# A nanobody against 6-carboxy-5,6,7,8-tetrahydropterin synthase

The starting design is a nanobody that sits against this Phycisphaerae enzyme using both its framework and its loops. Structures and binding changes throughout come from computation, not experiment.

Target: MYEATIEKTFSAAHALRLPDGTLEPLHGHDWLIKVTVASEGLDEIDTVMDFHKLQDLVEQRIAPWRNQNLNAVAPFANKNGELTVNPSAERVAEQIAWTISGQIPDQVWLKEVSVGEAVGCTARYRP

Starting nanobody: QVQLQESGGGLVQAGGSLRLSCAASGNISSINVMGWYRQAPGKEREFVAAISSEGNIGYADSVKGRFTISRDNAKNTVYLQMNSLKPEDTAVYYCASNFGRYWGQGTQVTVSS

Modelled complex:
Amino acid sequence: MYEATIEKTFSAAHALRLPDGTLEPLHGHDWLIKVTVASEGLDEIDTVMDFHKLQDLVEQRIAPWRNQNLNAVAPFANKNGELTVNPSAERVAEQIAWTISGQIPDQVWLKEVSVGEAVGCTARYRP
Amino acid sequence: QVQLQESGGGLVQAGGSLRLSCAASGNISSINVMGWYRQAPGKEREFVAAISSEGNIGYADSVKGRFTISRDNAKNTVYLQMNSLKPEDTAVYYCASNFGRYWGQGTQVTVSS
Repeated sequence: MYEATIEKTFSAAHALRLPDGTLEPLHGHDWLIKVTVASEGLDEIDTVMDFHKLQDLVEQRIAPWRNQNLNAVAPFANKNGELTVNPSAERVAEQIAWTISGQIPDQVWLKEVSVGEAVGCTARYRP
Repeated sequence: QVQLQESGGGLVQAGGSLRLSCAASGNISSINVMGWYRQAPGKEREFVAAISSEGNIGYADSVKGRFTISRDNAKNTVYLQMNSLKPEDTAVYYCASNFGRYWGQGTQVTVSS
């Protein structure tokens, strides 16, 4: 079994809805994304998959979020602009995982997405 | 090993409904998430919906409010109820588990106008 990991960063703001129903103050992070994929064997050039393809797939998912308020964009807000899913690091990781899993090569699968919102503050989403 | 078998595809008129099923067999205890992906002719395979073993659900924006994913743990089966179907929903629908670790063979859904 082989694994490959890429990293990407993006800036975005968010605010979580708290248990009492109130919204915390809006604040920004430089989000650190790490994506790990795996395969049993290697491809015809002895890699898990092309790193540039994996980076491009992640970029396609995160590009609409760059420099945005996550509370106001899909999939965290609905078409009416209402917040329906808290844009937590965990939900960001989940959205990346679901989206890119369909477009990586069939012999390759996603092992983990991790999302860091601050130094030492990382959420991981894996099967 | 896990095996996934889709069923329930077919031809339906726009505005109609269809229910897809995905039955899992083999090492069921290793399955933590099941989902649906679709591929229209000449397009990349895209995410449709997913459900975790803990009941967390996600949908692609293009299907929210029209499609519903559910799970029957006793049957190890995941369902996709597709309502208000549009011609652009025409695709081969694939069941997948654990972020593409295991794939079904696909079932054709064709929505006529």

Numbering runs sequentially along each chain, without an antibody scheme.

The binder's framework residues Tyr37, Phe47 and Trp103 cover the target helix around Trp98 and Gly102, while binder Arg45 pairs with target Asp106. In CDR3, Phe99 nestles among target Ala97, Trp98, Leu110 and residues 125–127, with a backbone hydrogen bond to Leu110. Binder Arg101 lies on target Trp109 and forms a salt bridge with Glu40.

## Arg101Lys

In a word, the prediction for Arg101Lys is worse, and by a lot. Lysine still rests on target Trp109 but loses the bridge to Glu40. Positive charge alone seems insufficient, perhaps because lysine lacks arginine's reach and broad hydrogen-bonding tip.

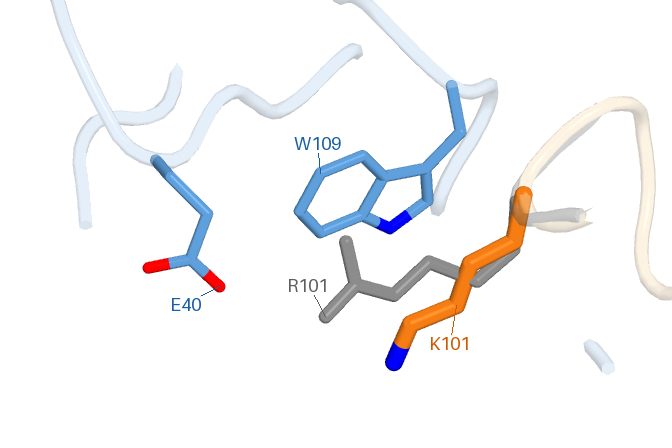
Arg101Lys beside target Glu40 and Trp109, with the old side chain gray, the new one orange and target residues blue. Each close-up shows one of several predicted models, with close polar atoms joined by dashes; only those that persist from model to model count as bonds in the text.

## Phe99Arg

With Phe99Arg, predicted affinity falls sharply, and no reliable docking emerges. The ring's largely hydrophobic site is probably a costly place to bury a charge.

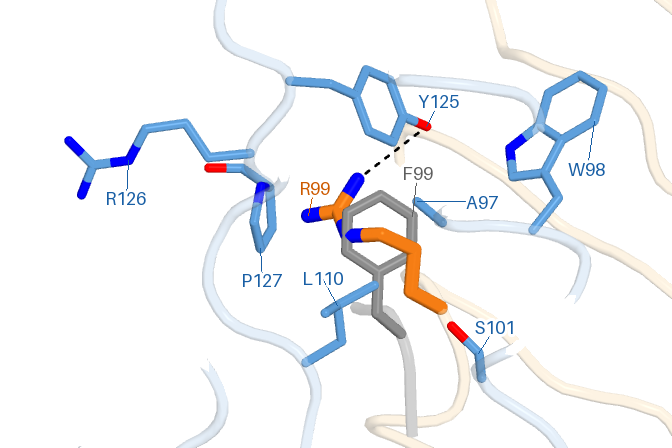
Phe99Arg near target Ala97, Leu110 and Tyr125.

## Asn98Tyr/Phe99Leu

The computed verdict on Asn98Tyr/Phe99Leu is a large loss. Both original CDR3 residues touch target Pro127, but the variant cannot be placed reliably, and either swap could be responsible.

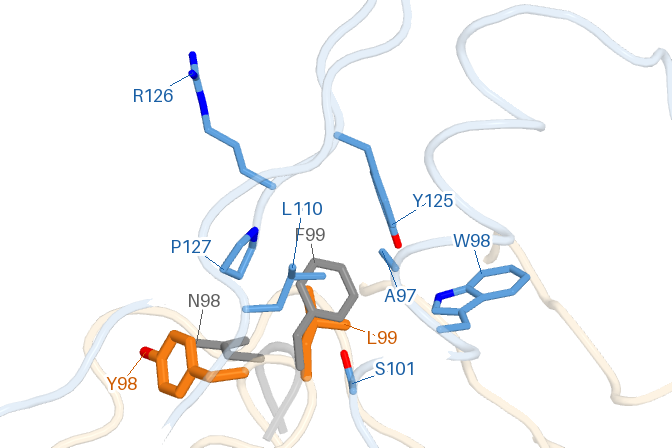
Asn98Tyr/Phe99Leu overlaid on the earlier pose, near target Leu110 and Pro127.

## Arg101Asn

Arg101Asn is, in short, predicted to be much worse. Its position on the target becomes uncertain. A short, neutral amide presumably cannot replace the salt bridge to target Glu40.

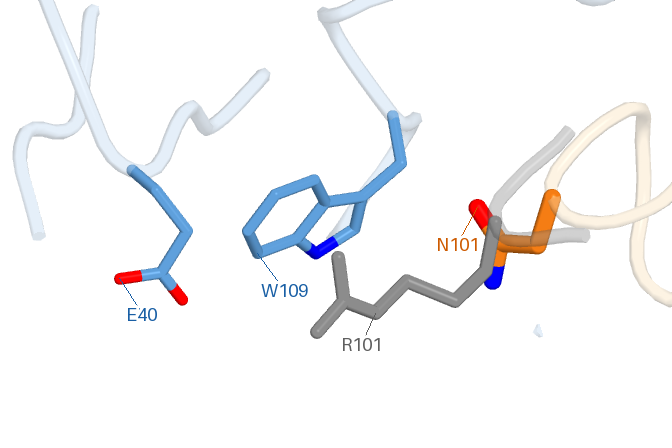
Arg101Asn near target Glu40 and Trp109.

## Asn98Leu/Phe99Gln

For Asn98Leu/Phe99Gln, expected affinity drops steeply, again without a dependable pose. Glutamine brings a polar group to a greasy site, though its effect cannot be separated from leucine's.

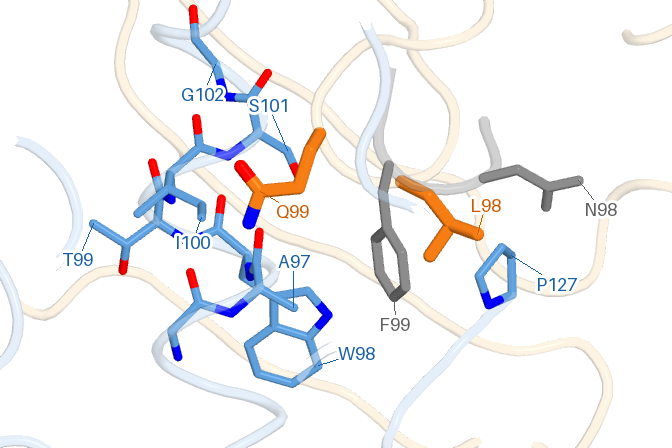
Asn98Leu/Phe99Gln overlaid on the earlier pose, near target Ala97, Trp98 and Pro127.

## Asn56Arg

The binding prediction for Asn56Arg is a gain. This CDR2 asparagine has no lasting target contact, whereas arginine reaches target Glu94 and forms a salt bridge. That attraction apparently outweighs repulsion from nearby target Arg91. This design becomes the current lead.

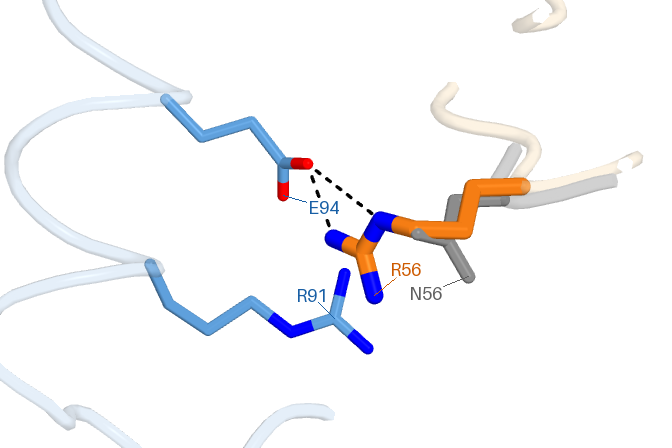
Asn56Arg near target Arg91 and Glu94.

## Met34Val/Phe99Leu

One word sums up the forecast for Met34Val/Phe99Leu: better. Leucine keeps the packing against target Ala97, Leu110 and Tyr125 and the backbone hydrogen bond, while giving up the ring's other contacts. Binder Phe47 picks up target Thr99.

Position 34, in CDR1, makes no persistent target contact with either side chain. Neither swap can take sole credit, and both carry forward, but the site evidently accepts an aliphatic residue at binder position 99.

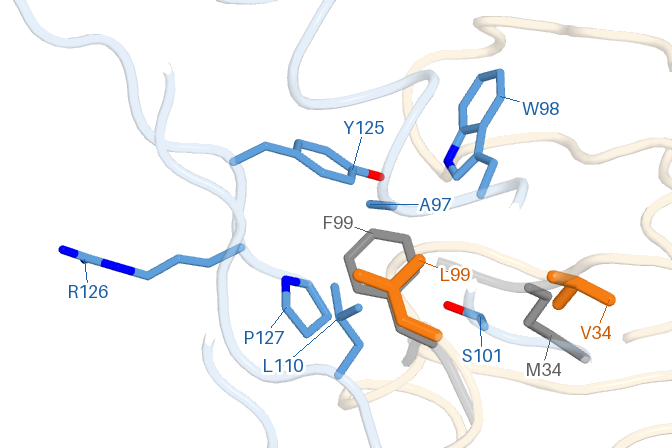
Met34Val/Phe99Leu with target Ala97, Leu110 and Tyr125.

## Arg101Pro

Under Arg101Pro, modelled affinity declines heavily and docking is unreliable. Proline cannot form a salt bridge with target Glu40, and its ring may also distort CDR3.

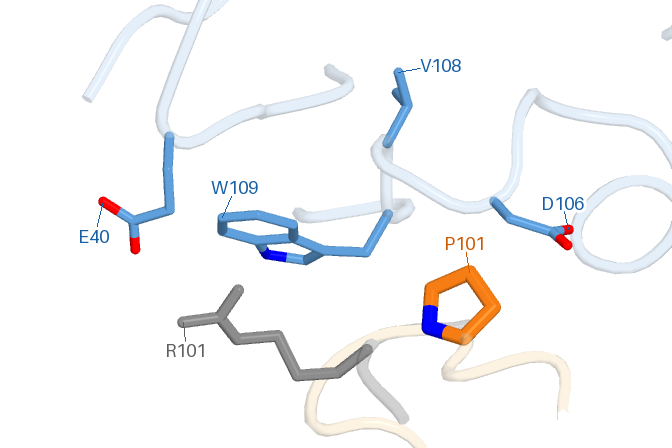
Arg101Pro overlaid on the earlier pose, near target Glu40 and Trp109.

## Arg56Lys/Leu99Phe

The predicted result of Arg56Lys/Leu99Phe is a loss. Lysine gives up the bridge to target Glu94. Phenylalanine gains target Arg126 and Pro127 but leaves Ala97, and binder Tyr37 loses its hydrogen bond to target Trp98. The missing bridge is a plausible cause, though not an isolated one.

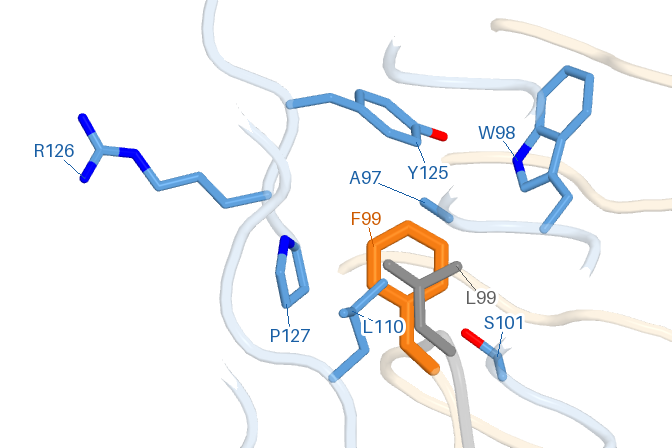
The Leu99Phe swap near target Ala97, Arg126 and Pro127.

## Val33Asp/Gly100Ile

Put briefly, Val33Asp/Gly100Ile is predicted to be far worse. Both original residues only graze the target. Aspartate now hydrogen-bonds to target Tyr125, and isoleucine presses on Ser101, Ile104 and Trp109. However, binder Arg56 loses its salt bridge and binder Trp103 leaves target Gly102, suggesting that the new contacts push the nanobody out of position.

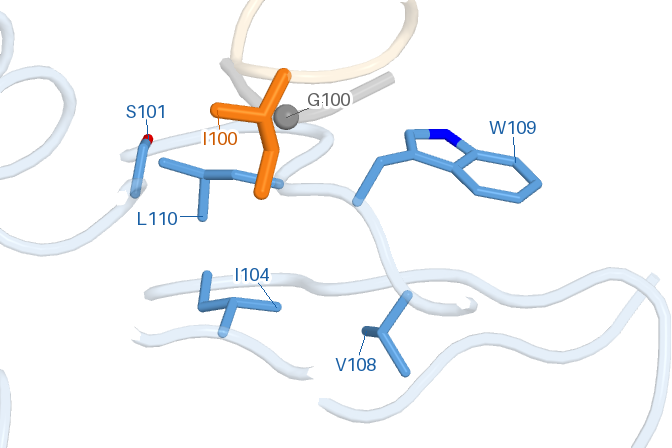
The Gly100Ile swap near target Ser101, Ile104 and Trp109.

## Ile28Val

With Ile28Val, computed affinity improves. Neither side chain at this CDR1 position holds a contact with the target, so the interface offers no explanation. The swap joins the current lead.

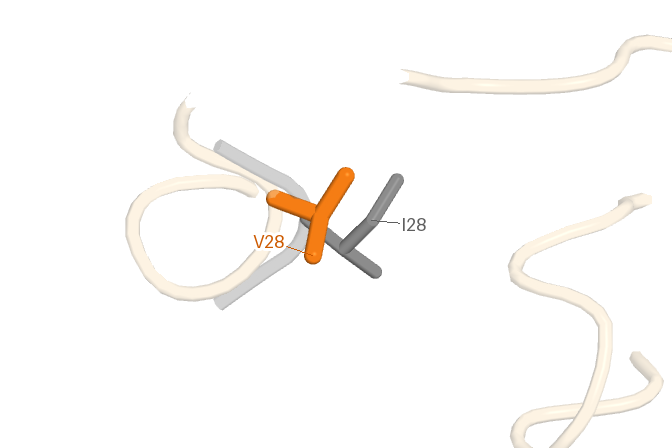
Ile28Val, with no target residue close enough to draw.

## Asn98Trp/Arg101Gly

The forecast for Asn98Trp/Arg101Gly is a major loss, with no trustworthy pose. Glycine removes the side chain that engages target Glu40 and Trp109, while tryptophan adds bulk beside target Pro127. Either could contribute.

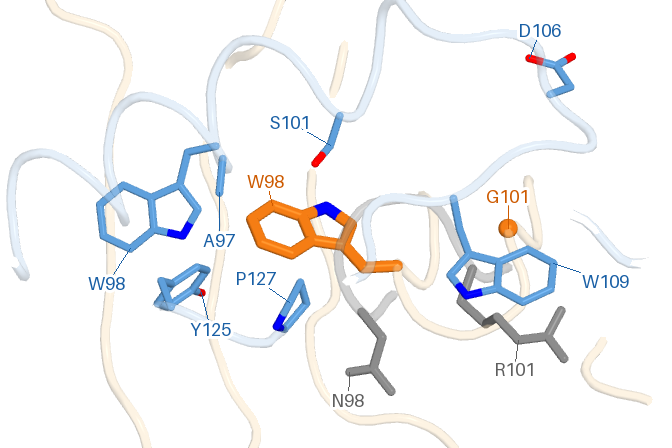
Asn98Trp/Arg101Gly near target Trp109 and Pro127.

## Arg101Ile

The short answer for Arg101Ile is much weaker predicted binding. The nanobody finds no convincing placement, and a branched hydrocarbon has nothing to offer target Glu40.

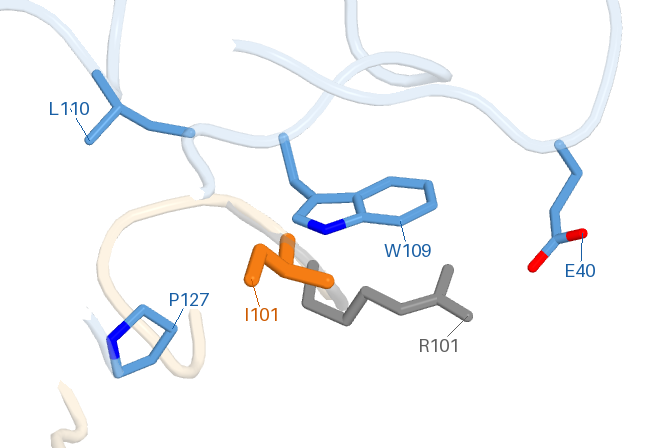
Arg101Ile overlaid on the earlier pose, near target Glu40 and Trp109.

## Arg101Leu

For Arg101Leu, expected affinity worsens. Leucine preserves the packing on target Trp109, and binder Asn32 gains a hydrogen bond to the backbone of target Pro127, but the Glu40 bridge is gone. That missing charge pair likely explains the decline, although not why leucine is better tolerated than isoleucine.

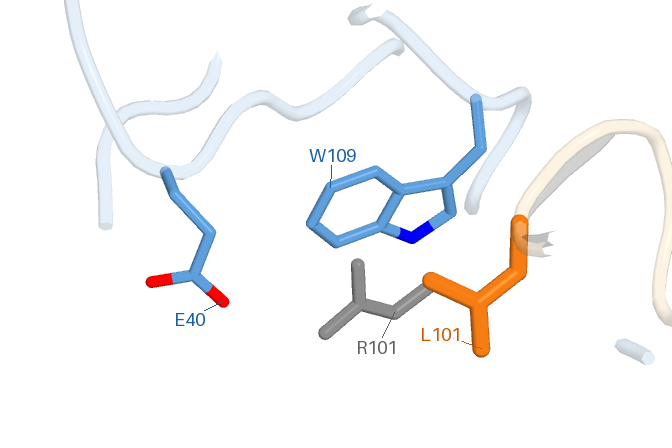
Arg101Leu beside target Glu40 and Trp109.

## Gly100Ala

The modelled outcome of Gly100Ala is a loss. Glycine only brushes the target, whereas the added methyl meets target Ser101 and Ile104. Space may be tight here, or CDR3 may need a backbone shape that glycine adopts more easily.

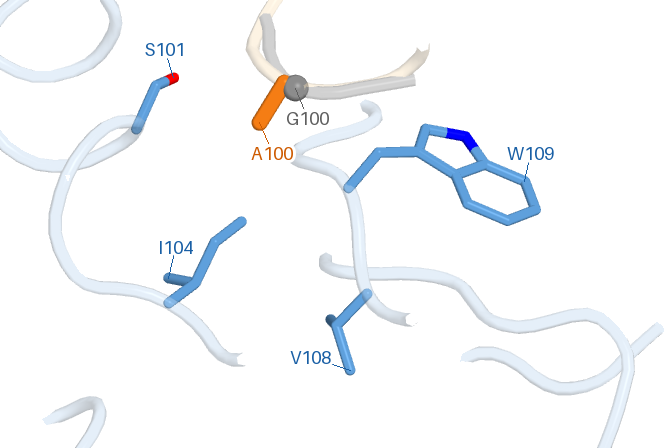
Gly100Ala near target Ser101 and Ile104.

## Arg56Lys/Ile57Val

In a word, Arg56Lys/Ile57Val is predicted to be worse. In the current lead, Arg56 bridges to target Glu94 and packs against Arg91, Glu94 and Trp98. Lysine keeps only the unfavorable proximity to Arg91. Binder position 57 skims target Trp98 before and after, making lysine the likelier cause.

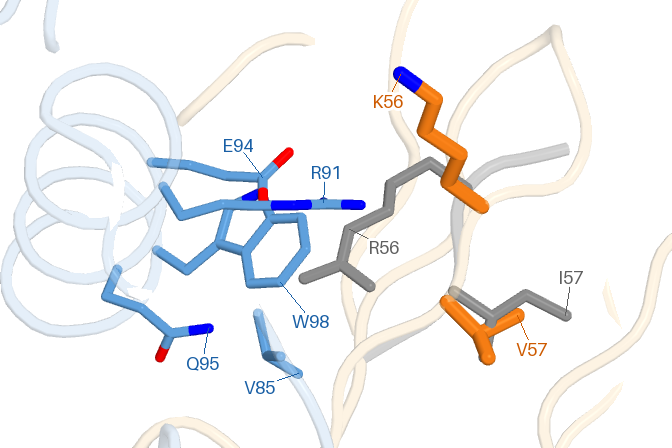
Arg56Lys/Ile57Val near target Arg91, Glu94 and Trp98.

## Arg56Asn/Leu99Phe

With Arg56Asn/Leu99Phe, predicted affinity falls a long way. Asparagine scarcely reaches target Glu94, while phenylalanine retains leucine's contacts and adds target Arg126. Losing the salt bridge probably matters, but the ring may share the blame.

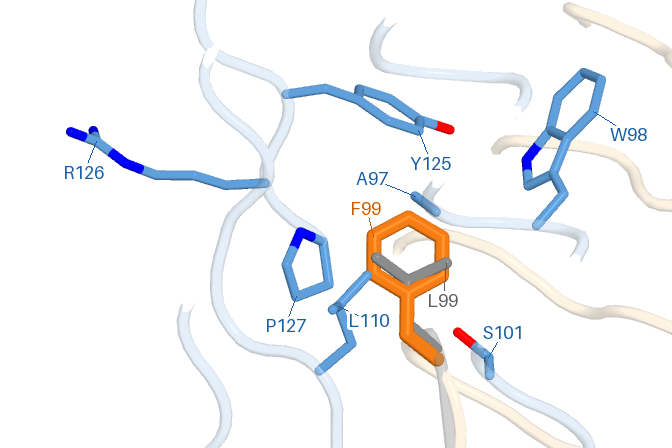
The Leu99Phe swap near target Leu110, Tyr125 and Arg126.

## Asn98Asp

The binding prediction for Asn98Asp is a loss. Aspartate still touches target Pro127, and binder Asn32 gains a hydrogen bond to that residue's backbone, while binder Arg56 loses its packing on target Glu94. Pro127 ends the target chain shown, so its terminal carboxylate might repel the new negative charge.

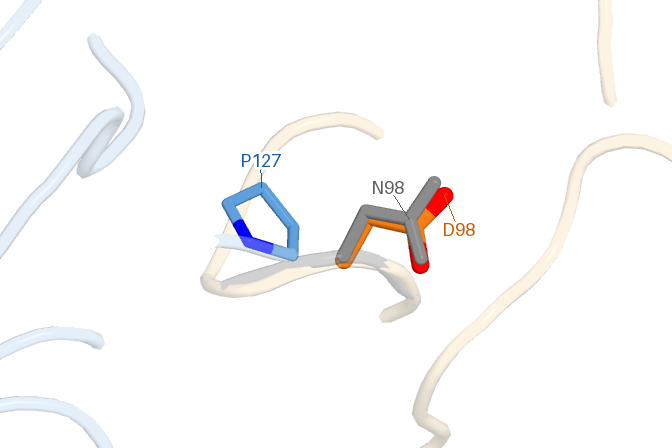
Asn98Asp beside target Pro127.

## The final design

The best design carries Ile28Val/Met34Val/Asn56Arg/Phe99Leu. It is predicted to bind far better than the start, with a confidently modelled interface.

Final nanobody: QVQLQESGGGLVQAGGSLRLSCAASGNVSSINVVGWYRQAPGKEREFVAAISSEGRIGYADSVKGRFTISRDNAKNTVYLQMNSLKPEDTAVYYCASNLGRYWGQGTQVTVSS

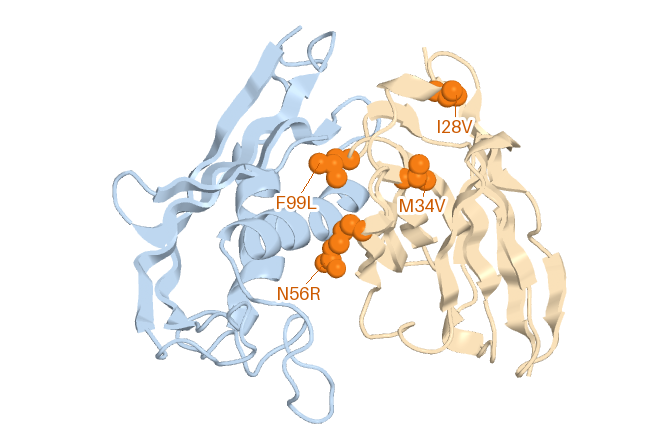
The final complex, with the target pale blue, the binder pale orange and side chains that differ from the start as orange spheres.

## What this target wants

The predictions favor two binder arginines: Arg101, bridging to target Glu40 while lying on Trp109, and Arg56, bridging to target Glu94. Lysine reproduces neither bridge.

They also favor a hydrophobic residue at binder position 99, against target Ala97, Leu110 and Tyr125. Leucine appears in the best design, although it is never compared with phenylalanine in isolation. On either side, Asn98 and Gly100 are preferred over every replacement tried.

Binder Tyr37, Arg45, Phe47 and Trp103 supply aromatic packing on the target helix and a salt bridge to target Asp106, but their alternatives are untested. Valines at binder positions 28 and 34 accompany predicted gains without a direct interface role.

The computed results argue against replacing either key arginine, putting a charged or polar residue at binder position 99, adding a side chain at 100, or introducing negative charge or possibly bulk at 98.